# Designing an antibody Fv against a PadR-domain protein

The target is transcription regulator PadR N-terminal domain-containing protein.

Target sequence (residues written without a prefix): MSGPPVVTGPMLEVLAVLLEAFTAQEQPHGWAIVKATRRSGPTVYDALDRLEDAGWVTARWEDPLPGTVKARRRFYTLTPTARAEAMALVGEMRQARSVLGSNPLPGTA

Starting Fv (heavy chain H: and light chain L:, each numbered sequentially): VH: EVQLVQSGAEVKKPGASVKVSCKASGYNFTDLNLHWVRQAPGQGLEWIGYIDPEIGSTTYRRKFQGRVTMTADTSTSTVYMELSSLRSEDTAVYYCARLFTPDDPNPDYYWGQGTLVTVSS VL: DVQVTQSPSSLSASVGDRVTITCRSSQSLSRKGGINLLSWYLHKPGKAPQLLIYEGSNRASGVPDRFSGSGSGTDFTLTISSLQPEDFATYYCQQSWWDPYTFGQGTKVEIK

A model of the two together, with the target as the first chain:
């Protein structure tokens, strides 16, 4: 496991969503994370790719159904080894901001 | 059947504002983002931005930042795009659209019929 | 902004011809898992644009088999295997991987 990545604001927001999903025993797909963070799709997907590169997130593609014209969903999970560091970073972010709560997660897989 | 029905053509003077509506039907309005794209005469397609109608969040192309405002009314399933401080180069057909979005649970891709906005003195 | 550049800007062809349009991106449009976030649209005057191809190579619903997309990374191709009279239009590629979304400048296909 490599050392911690350079963690940007969007990456912290994505980690917060993934920690909440882990607590709720859910595996959100990319669209659910986009809605929960209130960021653009490209911003969120770039953050997810960076977290995956760092080994903090794992992902799986939904299997495509033959003969369908449907974009495949990609589901995301925090790795066990990154969870404590993610909790610490998100905790620091929330202490520096306000007591405002997180947005509810939209639908998951 | 999915439909995106836009408001009618507008003629405006430079410096004015225009507000174009886009009424969605045939799907759950808050599930998907709605995009705005324009085409000026003799030009290609230009992406303006989008709105997430569930939470009201918006993303605008930088050249429109400060002049464009998108809003959503979930009770009428309608998105609005307001463009202020109009110039003659804002003359274009404006489209609302459901563009491709990765992980999209509803793969149907539809465009409104377009709204011509003419800016002339 | 990520630039997507189409070639050619225009072309003339006869019914039955094979037509190839290219789209080159200034940044890779490939995402993890092998998905390419590049779409192709057809646009006729007085009509709304129509999605032809999404994710680089997948035909949208109702699009005839003569339309195909290929490519990855920065280089993408739309092919019309046998041009029909209704295919006279302007074609646009569009990337959806980088903020902001951007369209190519368009390729006008004229029937001889």
């Amino acid at each position: 496991m490599s050392g911690p990545p350079v963690v940007t604001g969007p990456m912290l927001e994505v980690l917060a969503v993934l920690l909440e999903a882990f607590t709720a025993q859910e595996q959100p797909h990319g669209w659910a994370i986009v809605k929960a963070t209130r960021r653009s799709g490209p911003t969120v997907y770039d953050a997810l790719d960076r977290l995956e590169d760092a080994g903090w997130v794992t992902a799986r593609w939904e299997d495509p159904l033959p003969g369908t014209v449907k974009a495949r969903r990609r589901f995301y999970t925090l790795t066990p080894t990154a969870r404590a560091e993610a909790m610490a970073l998100v905790g620091e972010m929330r202490q520096a901001r306000s007591v405002l709560g997180s947005n509810p997660l939209p639908g998951t897989a | 059947e999915v439909q995106l029905v836009q408001s009618g053509a507008e003629v405006k003077k430079p410096g004015a504002s225009v507000k174009v509506s886009c009424k969605a039907s045939g799907y759950n309005f808050t599930d998907l983002n709605l995009h705005w794209v324009r085409q000026a005469p003799g030009q290609g397609l230009e992406w303006i931005g989008y709105i997430d109608p569930e939470i009201g969040s918006t993303t605008y192309r930088r050249k429109f930042q400060g002049r464009v405002t998108m809003t959503a009314d979930t009770s009428t399933s309608t998105v609005y795009m307001e463009l202020s401080s109009l110039r003659s180069e804002d003359t274009a057909v404006y489209y609302c659209a459901r563009l491709f979005t990765p992980d999209d649970p509803n793969p149907d891709y539809y465009w409104g019929q377009g709204t011509l906005v003419t800016v002339s003195s | 902004d990520v630039q997507v550049t189409q070639s050619p800007s225009s072309l003339s062809a006869s019914v039955g011809d094979r037509v190839t349009i290219t789209c080159r991106s200034s940044q890779s449009l490939s995402r993890k898992g092998g998905i390419n976030l590049l779409s192709w649209y057809l646009h006729k005057p007085g009509k709304a644009p129509q999605l032809l191809i999404y994710e680089g190579s997948n035909r949208a619903s109702g699009v005839p088999d003569r339309f195909s997309g290929s490519g990855s990374g920065t280089d993408f191709t739309l092919t019309i295997s046998s041009l029909q009279p209704e295919d006279f239009a302007t074609y646009y590629c569009q990337q959806s991987w980088w903020d902001p979304y951007t369209f190519g400048q368009g390729t006008k296909v004229e029937i001889k």

Every structure and binding effect here is computed by a predictive model, not measured.

## CDR-H3 and the light-chain loops

Variant 1. H:D104, in CDR-H3, only grazes target A71. What is the predicted binding verdict on H:D104G?

Result: Unfavorable, with weaker predicted binding, so the starting design remains the running best. The variant cannot be placed reliably on the target. Since the aspartate makes so little contact, glycine may act by loosening the loop.

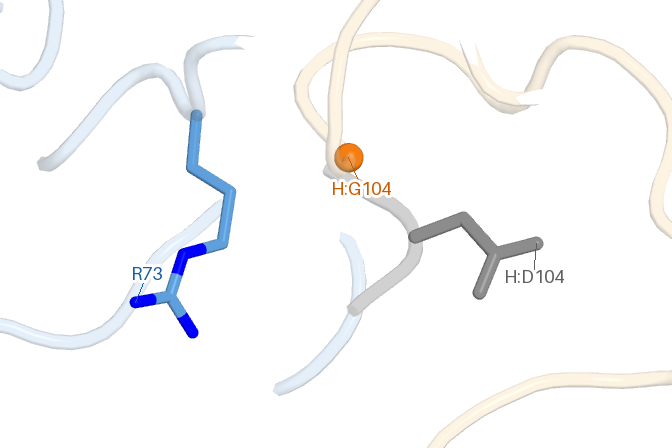
H:D104G near target R73, with the old side chain in gray, the new one in orange and the target in blue. Dashes in these pictures mark polar contacts in a single prediction; some don't hold up in repeat predictions, and the text doesn't count them.

Variant 2. In CDR-L1, L:R31 rests on Y45, hydrogen-bonds to Y76 and lies near the like-charged R74, while L:G33 brushes W61. Is L:R31Y + L:G33D worth pursuing for binding?

Result: No, it is predicted to bind worse and is dropped. No dependable pose emerges. The pair makes the loop more negative near an acidic target helix, a plausible problem, though neither substitution is tested alone.

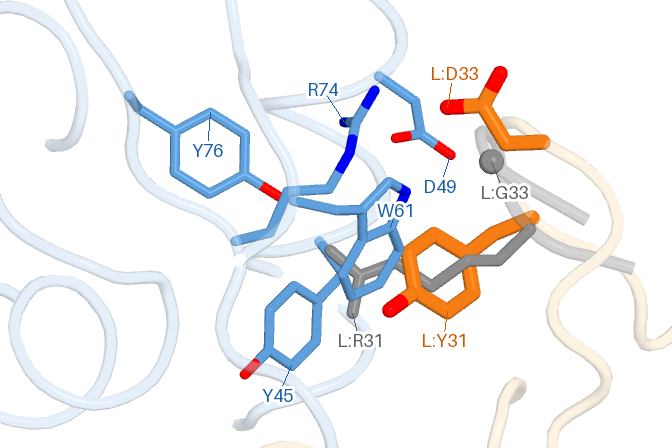
L:R31Y + L:G33D laid onto the earlier design's pose, with target Y45, D49, W61, R74 and Y76.

Variant 3. L:S61, in CDR-L2, has no lasting contact with the target. Is predicted binding up, down or flat after L:S61F?

Result: Flat, and the serine stays. Phenylalanine also fails to engage the target, probably because it is too far away. Elsewhere, L:R31 gains a salt bridge to D49 and H:D103 loses its hydrogen bond to Y45.

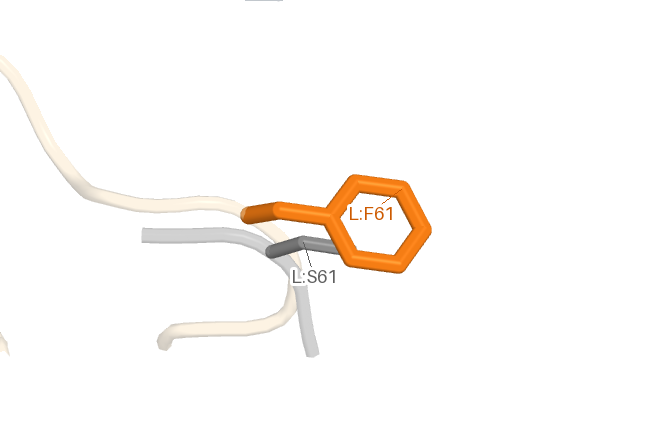
L:S61F, with no target residue near enough to draw.

## Around target P42, Y45 and R38

Variant 4. H:P102, in CDR-H3, lies against Y45 and hydrogen-bonds to it through its own backbone, while L:W98, in CDR-L3, skims P42. Does H:P102L + L:W98D cost us anything in binding?

Result: No, it gains predicted binding and becomes the running best. H:L102 keeps both interactions with Y45, and L:D98 settles against P42. L:Y54 now meets A71, while H:Y50 leaves S40. L:R31 bridges to D49, giving up both its bond to Y76 and its closeness to R74. A better fit around P42 and Y45, or less charge repulsion, may explain the gain, but neither substitution can take sole credit.

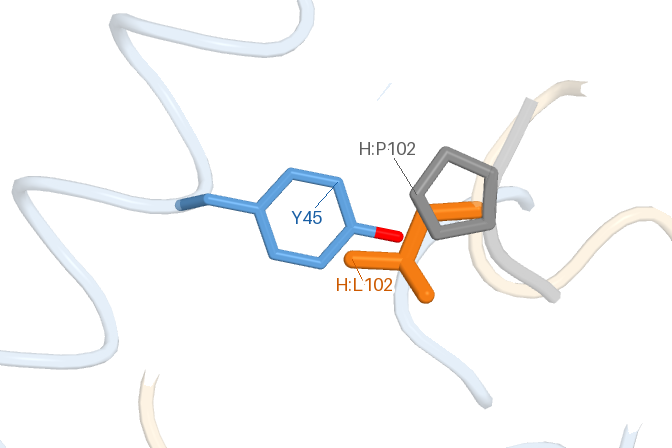
H:P102L beside target Y45.

Variant 5. H:I55, in CDR-H2, leans on R38. How does H:I55L stack up against the running best on binding?

Result: Roughly level in the prediction, so isoleucine stays. Leucine touches K35 and R38 only lightly, which suggests that close packing here contributes little.

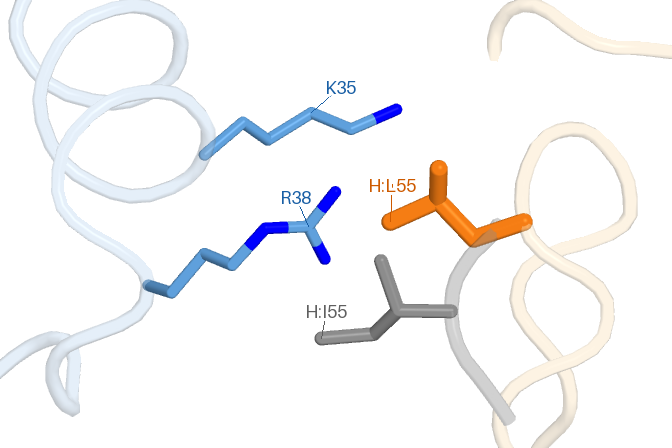
H:I55L with target K35 and R38.

Variant 6. H:L32, in CDR-H1, grazes W31, while L:R31 rests on Y45 and pairs with D49. What is the binding verdict on H:L32M + L:R31N?

Result: Strongly unfavorable. Predicted binding is far weaker, no reliable pose is found, and the pair is discarded. Short, neutral asparagine cannot replace arginine's salt bridge, a likely cause, although the methionine may contribute.

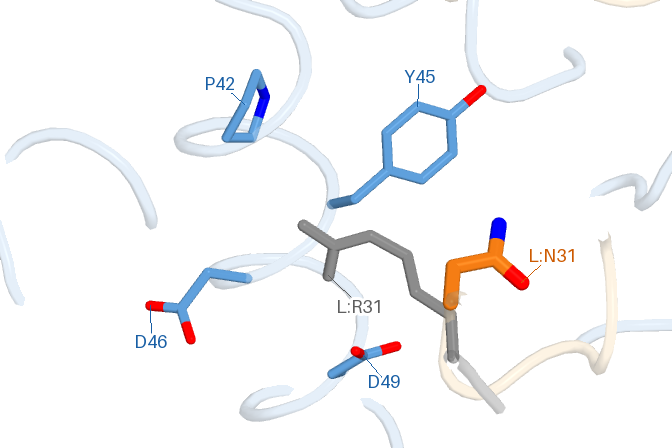
L:R31N with target P42, Y45, D46 and D49.

Variant 7. L:S96, in CDR-L3, makes no consistent target contact. Is L:S96N worth pursuing for binding?

Result: Yes, it is predicted to bind better and joins the running best. The asparagine has no consistent contact either, but H:D103 now also sits against W31. An indirect effect on the neighbouring CDR-H3 is possible; the contacts do not settle the cause.

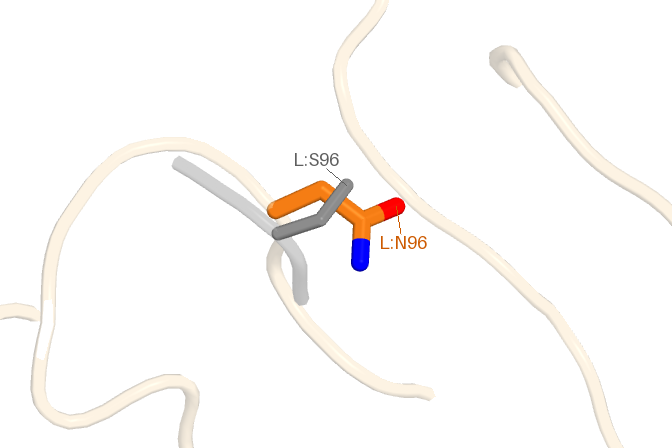
L:S96N, with no target residue close enough to show.

## Target K35, the G30 region and the acidic helix

Variant 8. H:E54, in CDR-H2, forms a salt bridge with K35, and H:D104 now brushes R73. Is predicted binding up, down or flat after H:E54D + H:D104G?

Result: Far down, and neither is kept. H:D54 retains the bridge and lies against K35, while H:G104 skims H29, W31 and R73. Next door, H:D103 loses its bond to the G30 backbone and its packing with W31 and R73, picking up contacts with Y45, R74 and Y76. Glycine may be unsettling the loop, consistent with variant 1, though H:E54D may add to the loss.

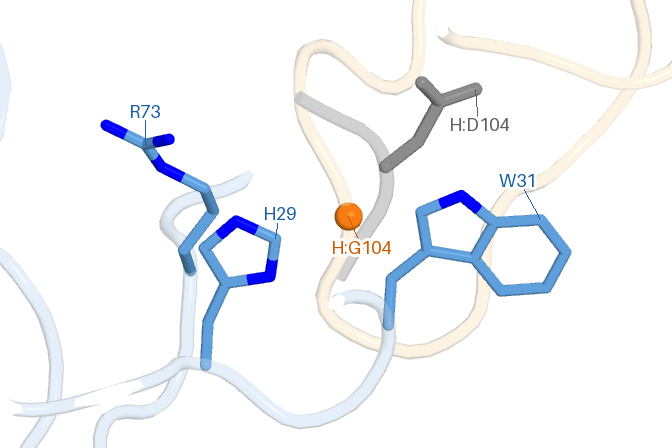
H:D104G with target H29, W31 and R73.

Variant 9. H:D103 hydrogen-bonds to Y45 and the backbones of G30 and R74, nestling against G30, W31 and R73. L:R31 rests on Y45 and now bridges to both D46 and D49. Does H:D103E + L:R31L cost us anything in binding?

Result: Yes, a great deal of predicted binding is lost, along with any dependable pose, so the running best stands. Glutamate may be too long for the aspartate's hydrogen-bond network, and leucine cannot form salt bridges. Either or both could be responsible.

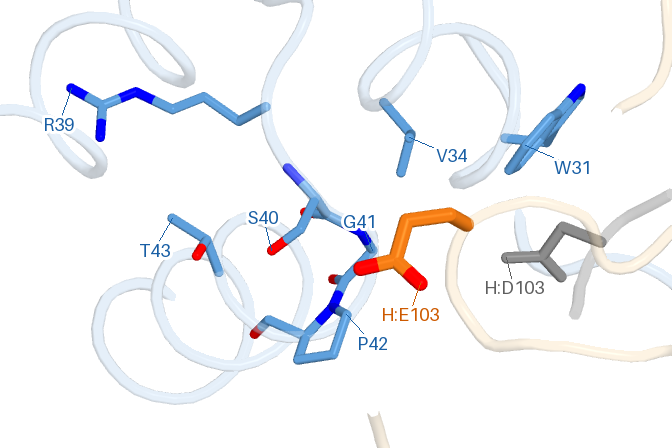
H:D103E laid onto the earlier design's pose, with target W31, V34 and R39 through T43.

Variant 10. H:F100, in CDR-H3, has no lasting contact at this stage. L:K32, in CDR-L1, lies along D49 and E52 and pairs with D53. How does H:F100Y + L:K32R stack up against the running best?

Result: Ahead on predicted binding, and both are carried forward. L:R32 forms salt bridges with D49, E52 and D53, and also rests on D49 and hydrogen-bonds to its backbone. H:Y100 merely grazes A71. Arginine's broad charged group can span neighbouring carboxylates on a helix, which may explain the gain, but its effect is not separated from the tyrosine's.

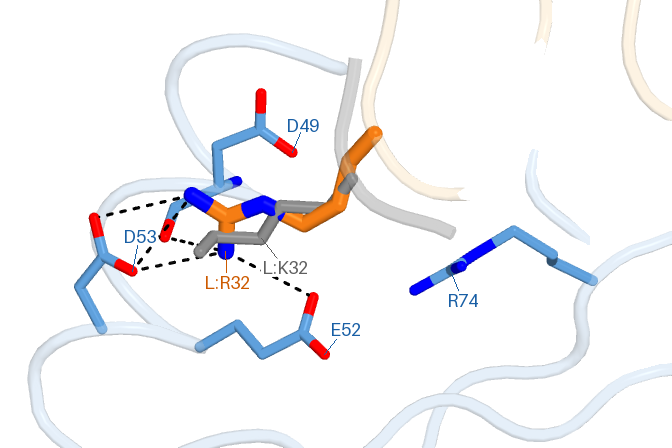
L:K32R with target D49, E52, D53 and R74.

Variant 11. H:E54 still pairs with K35. What is the binding verdict on H:E54W?

Result: Unfavorable, with weaker modelled binding, so glutamate stays. Tryptophan only brushes K35. The backbone bond from H:T30 to K35 disappears too, as does the packing of H:N33 against W31. The salt bridge probably helps hold the adjacent CDR-H1 against the target.

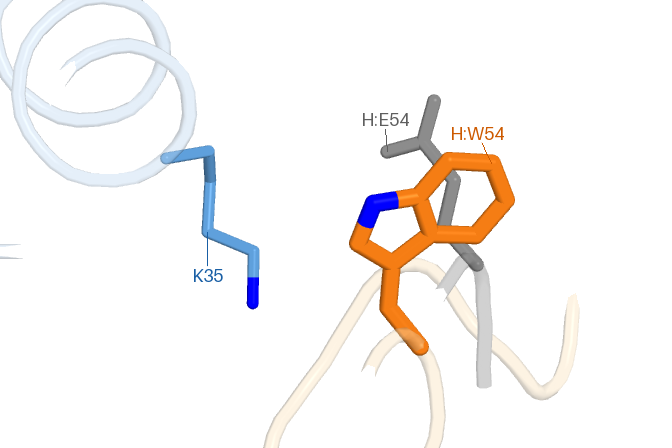
H:E54W beside target K35.

## Along CDR-H3, from target W31 to A71

Variant 12. H:P105 sits against H29 and W31. Is H:P105L worth pursuing for binding?

Result: No, it is predicted to bind far worse and is dropped. Leucine lands on Y45 instead, H:D31 loses its backbone bond to W31, and the packing of H:N33 with W31 and H:I55 with R38 is lost. This suggests a shifted pose, perhaps because proline's rigid ring sets the loop's shape.

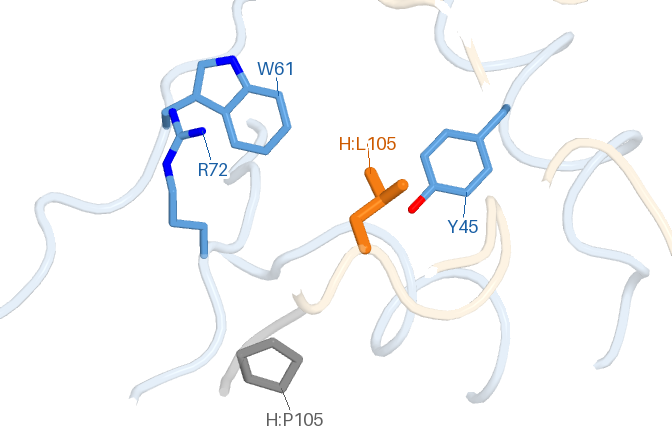
H:P105L with target Y45, W61 and R72, the old binder laid onto the new pose.

Variant 13. H:L102 and L:R31 both lean on Y45, and the arginine also pairs with D46 and D49. Is predicted binding up, down or flat after H:L102I + L:R31F?

Result: Far down, with no trustworthy pose, and the pair is set aside. Phenylalanine offers a flat surface but no charge for the aspartates, while isoleucine branches closer to the backbone and may fit Y45 less well. Their shares of the loss are unknown.

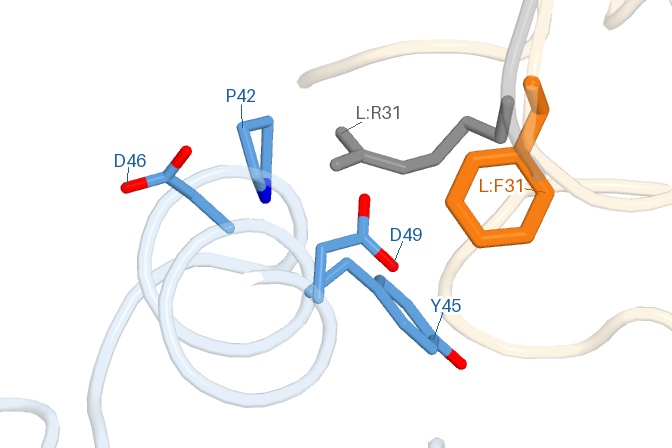
L:R31F with target P42, Y45, D46 and D49.

Variant 14. H:E54 bridges to K35, and H:P107 rests against K70 in a target loop. Does H:E54D + H:P107V cost us anything in binding?

Result: Yes, predicted binding falls sharply, and neither is kept. H:D54 only skims K35, and H:V107 has no stable contact. H:Y100 gains packing with A71, but H:D103 lets go of R73 and the R74 backbone, and L:R31 loses D46 while nearing the positive R74. Removing proline may reshape CDR-H3. The role of H:D54 is unclear, since it keeps its bridge in variant 8.

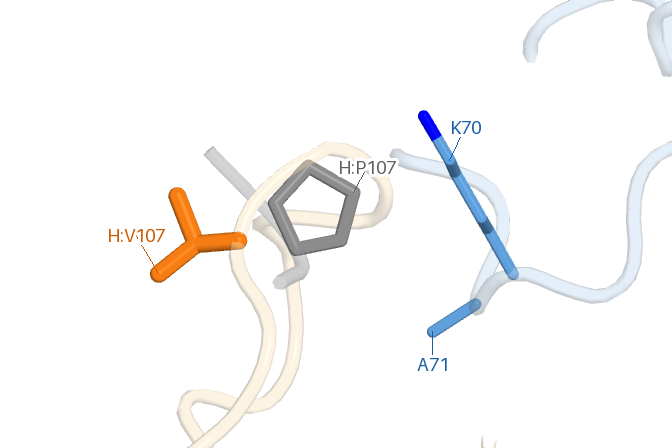
H:P107V with target K70 and A71.

Variant 15. H:Y109, at the base of CDR-H3, lightly touches A71. How does H:Y109A stack up against the running best?

Result: Behind it on computed binding, so tyrosine stays. Alanine makes no lasting contact. H:P105 gains packing with R73 and H:P107 with A71, while H:D31, H:N33 and H:P105 lose their interactions with W31. The ring probably supports the loop from within the antibody.

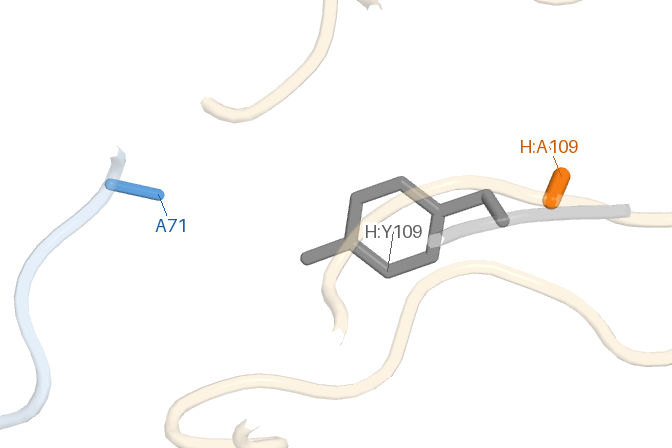
H:Y109A beside target A71.

## What this target wants from a binder

The overall best carries H:F100Y + H:P102L + L:K32R + L:S96N + L:W98D. It is predicted to bind far better than the start, with moderate confidence in the modelled interface.

Final sequence: VH: EVQLVQSGAEVKKPGASVKVSCKASGYNFTDLNLHWVRQAPGQGLEWIGYIDPEIGSTTYRRKFQGRVTMTADTSTSTVYMELSSLRSEDTAVYYCARLYTLDDPNPDYYWGQGTLVTVSS VL: DVQVTQSPSSLSASVGDRVTITCRSSQSLSRRGGINLLSWYLHKPGKAPQLLIYEGSNRASGVPDRFSGSGSGTDFTLTISSLQPEDFATYYCQQNWDDPYTFGQGTKVEIK

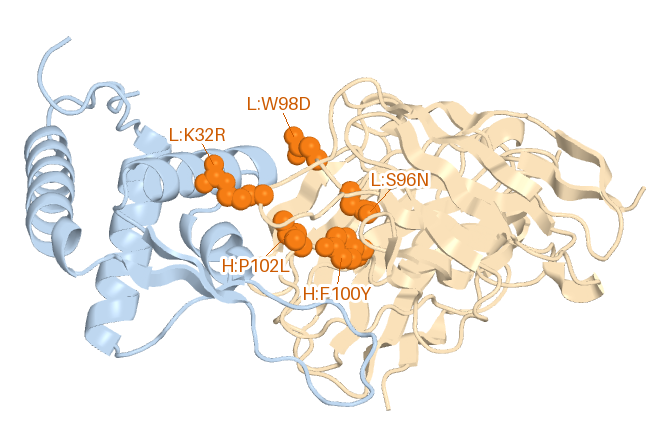
The final complex, with the target in pale blue, the binder in pale orange and side chains that differ from the start as orange spheres.

The predictions favor positive charge facing the acidic helix: L:R31 for D46 and D49, and L:R32 for D49, E52 and D53. Every variant replacing L:R31 fares worse, although each carries a second substitution. At K35 they favor acidic partners, H:D52 and H:E54.

In CDR-H3, the favored design has the short H:D103 bonding to Y45 and the target backbone, the nonpolar H:L102 against Y45, and rigid prolines, H:P105 against H29 and W31 and H:P107 against K70. On the light chain, L:W97 and L:D98 cover P42, and L:Y54 bonds to the backbones of V69 and A71.

The predictions argue against uncharged residues at L:R31, tryptophan at H:E54, glycine at H:D104, leucine at H:P105 and alanine at H:Y109. Little direct contact does not make a position free to change: H:D104, H:Y109 and L:N96 all matter to predicted binding, probably by shaping the loops that meet the target.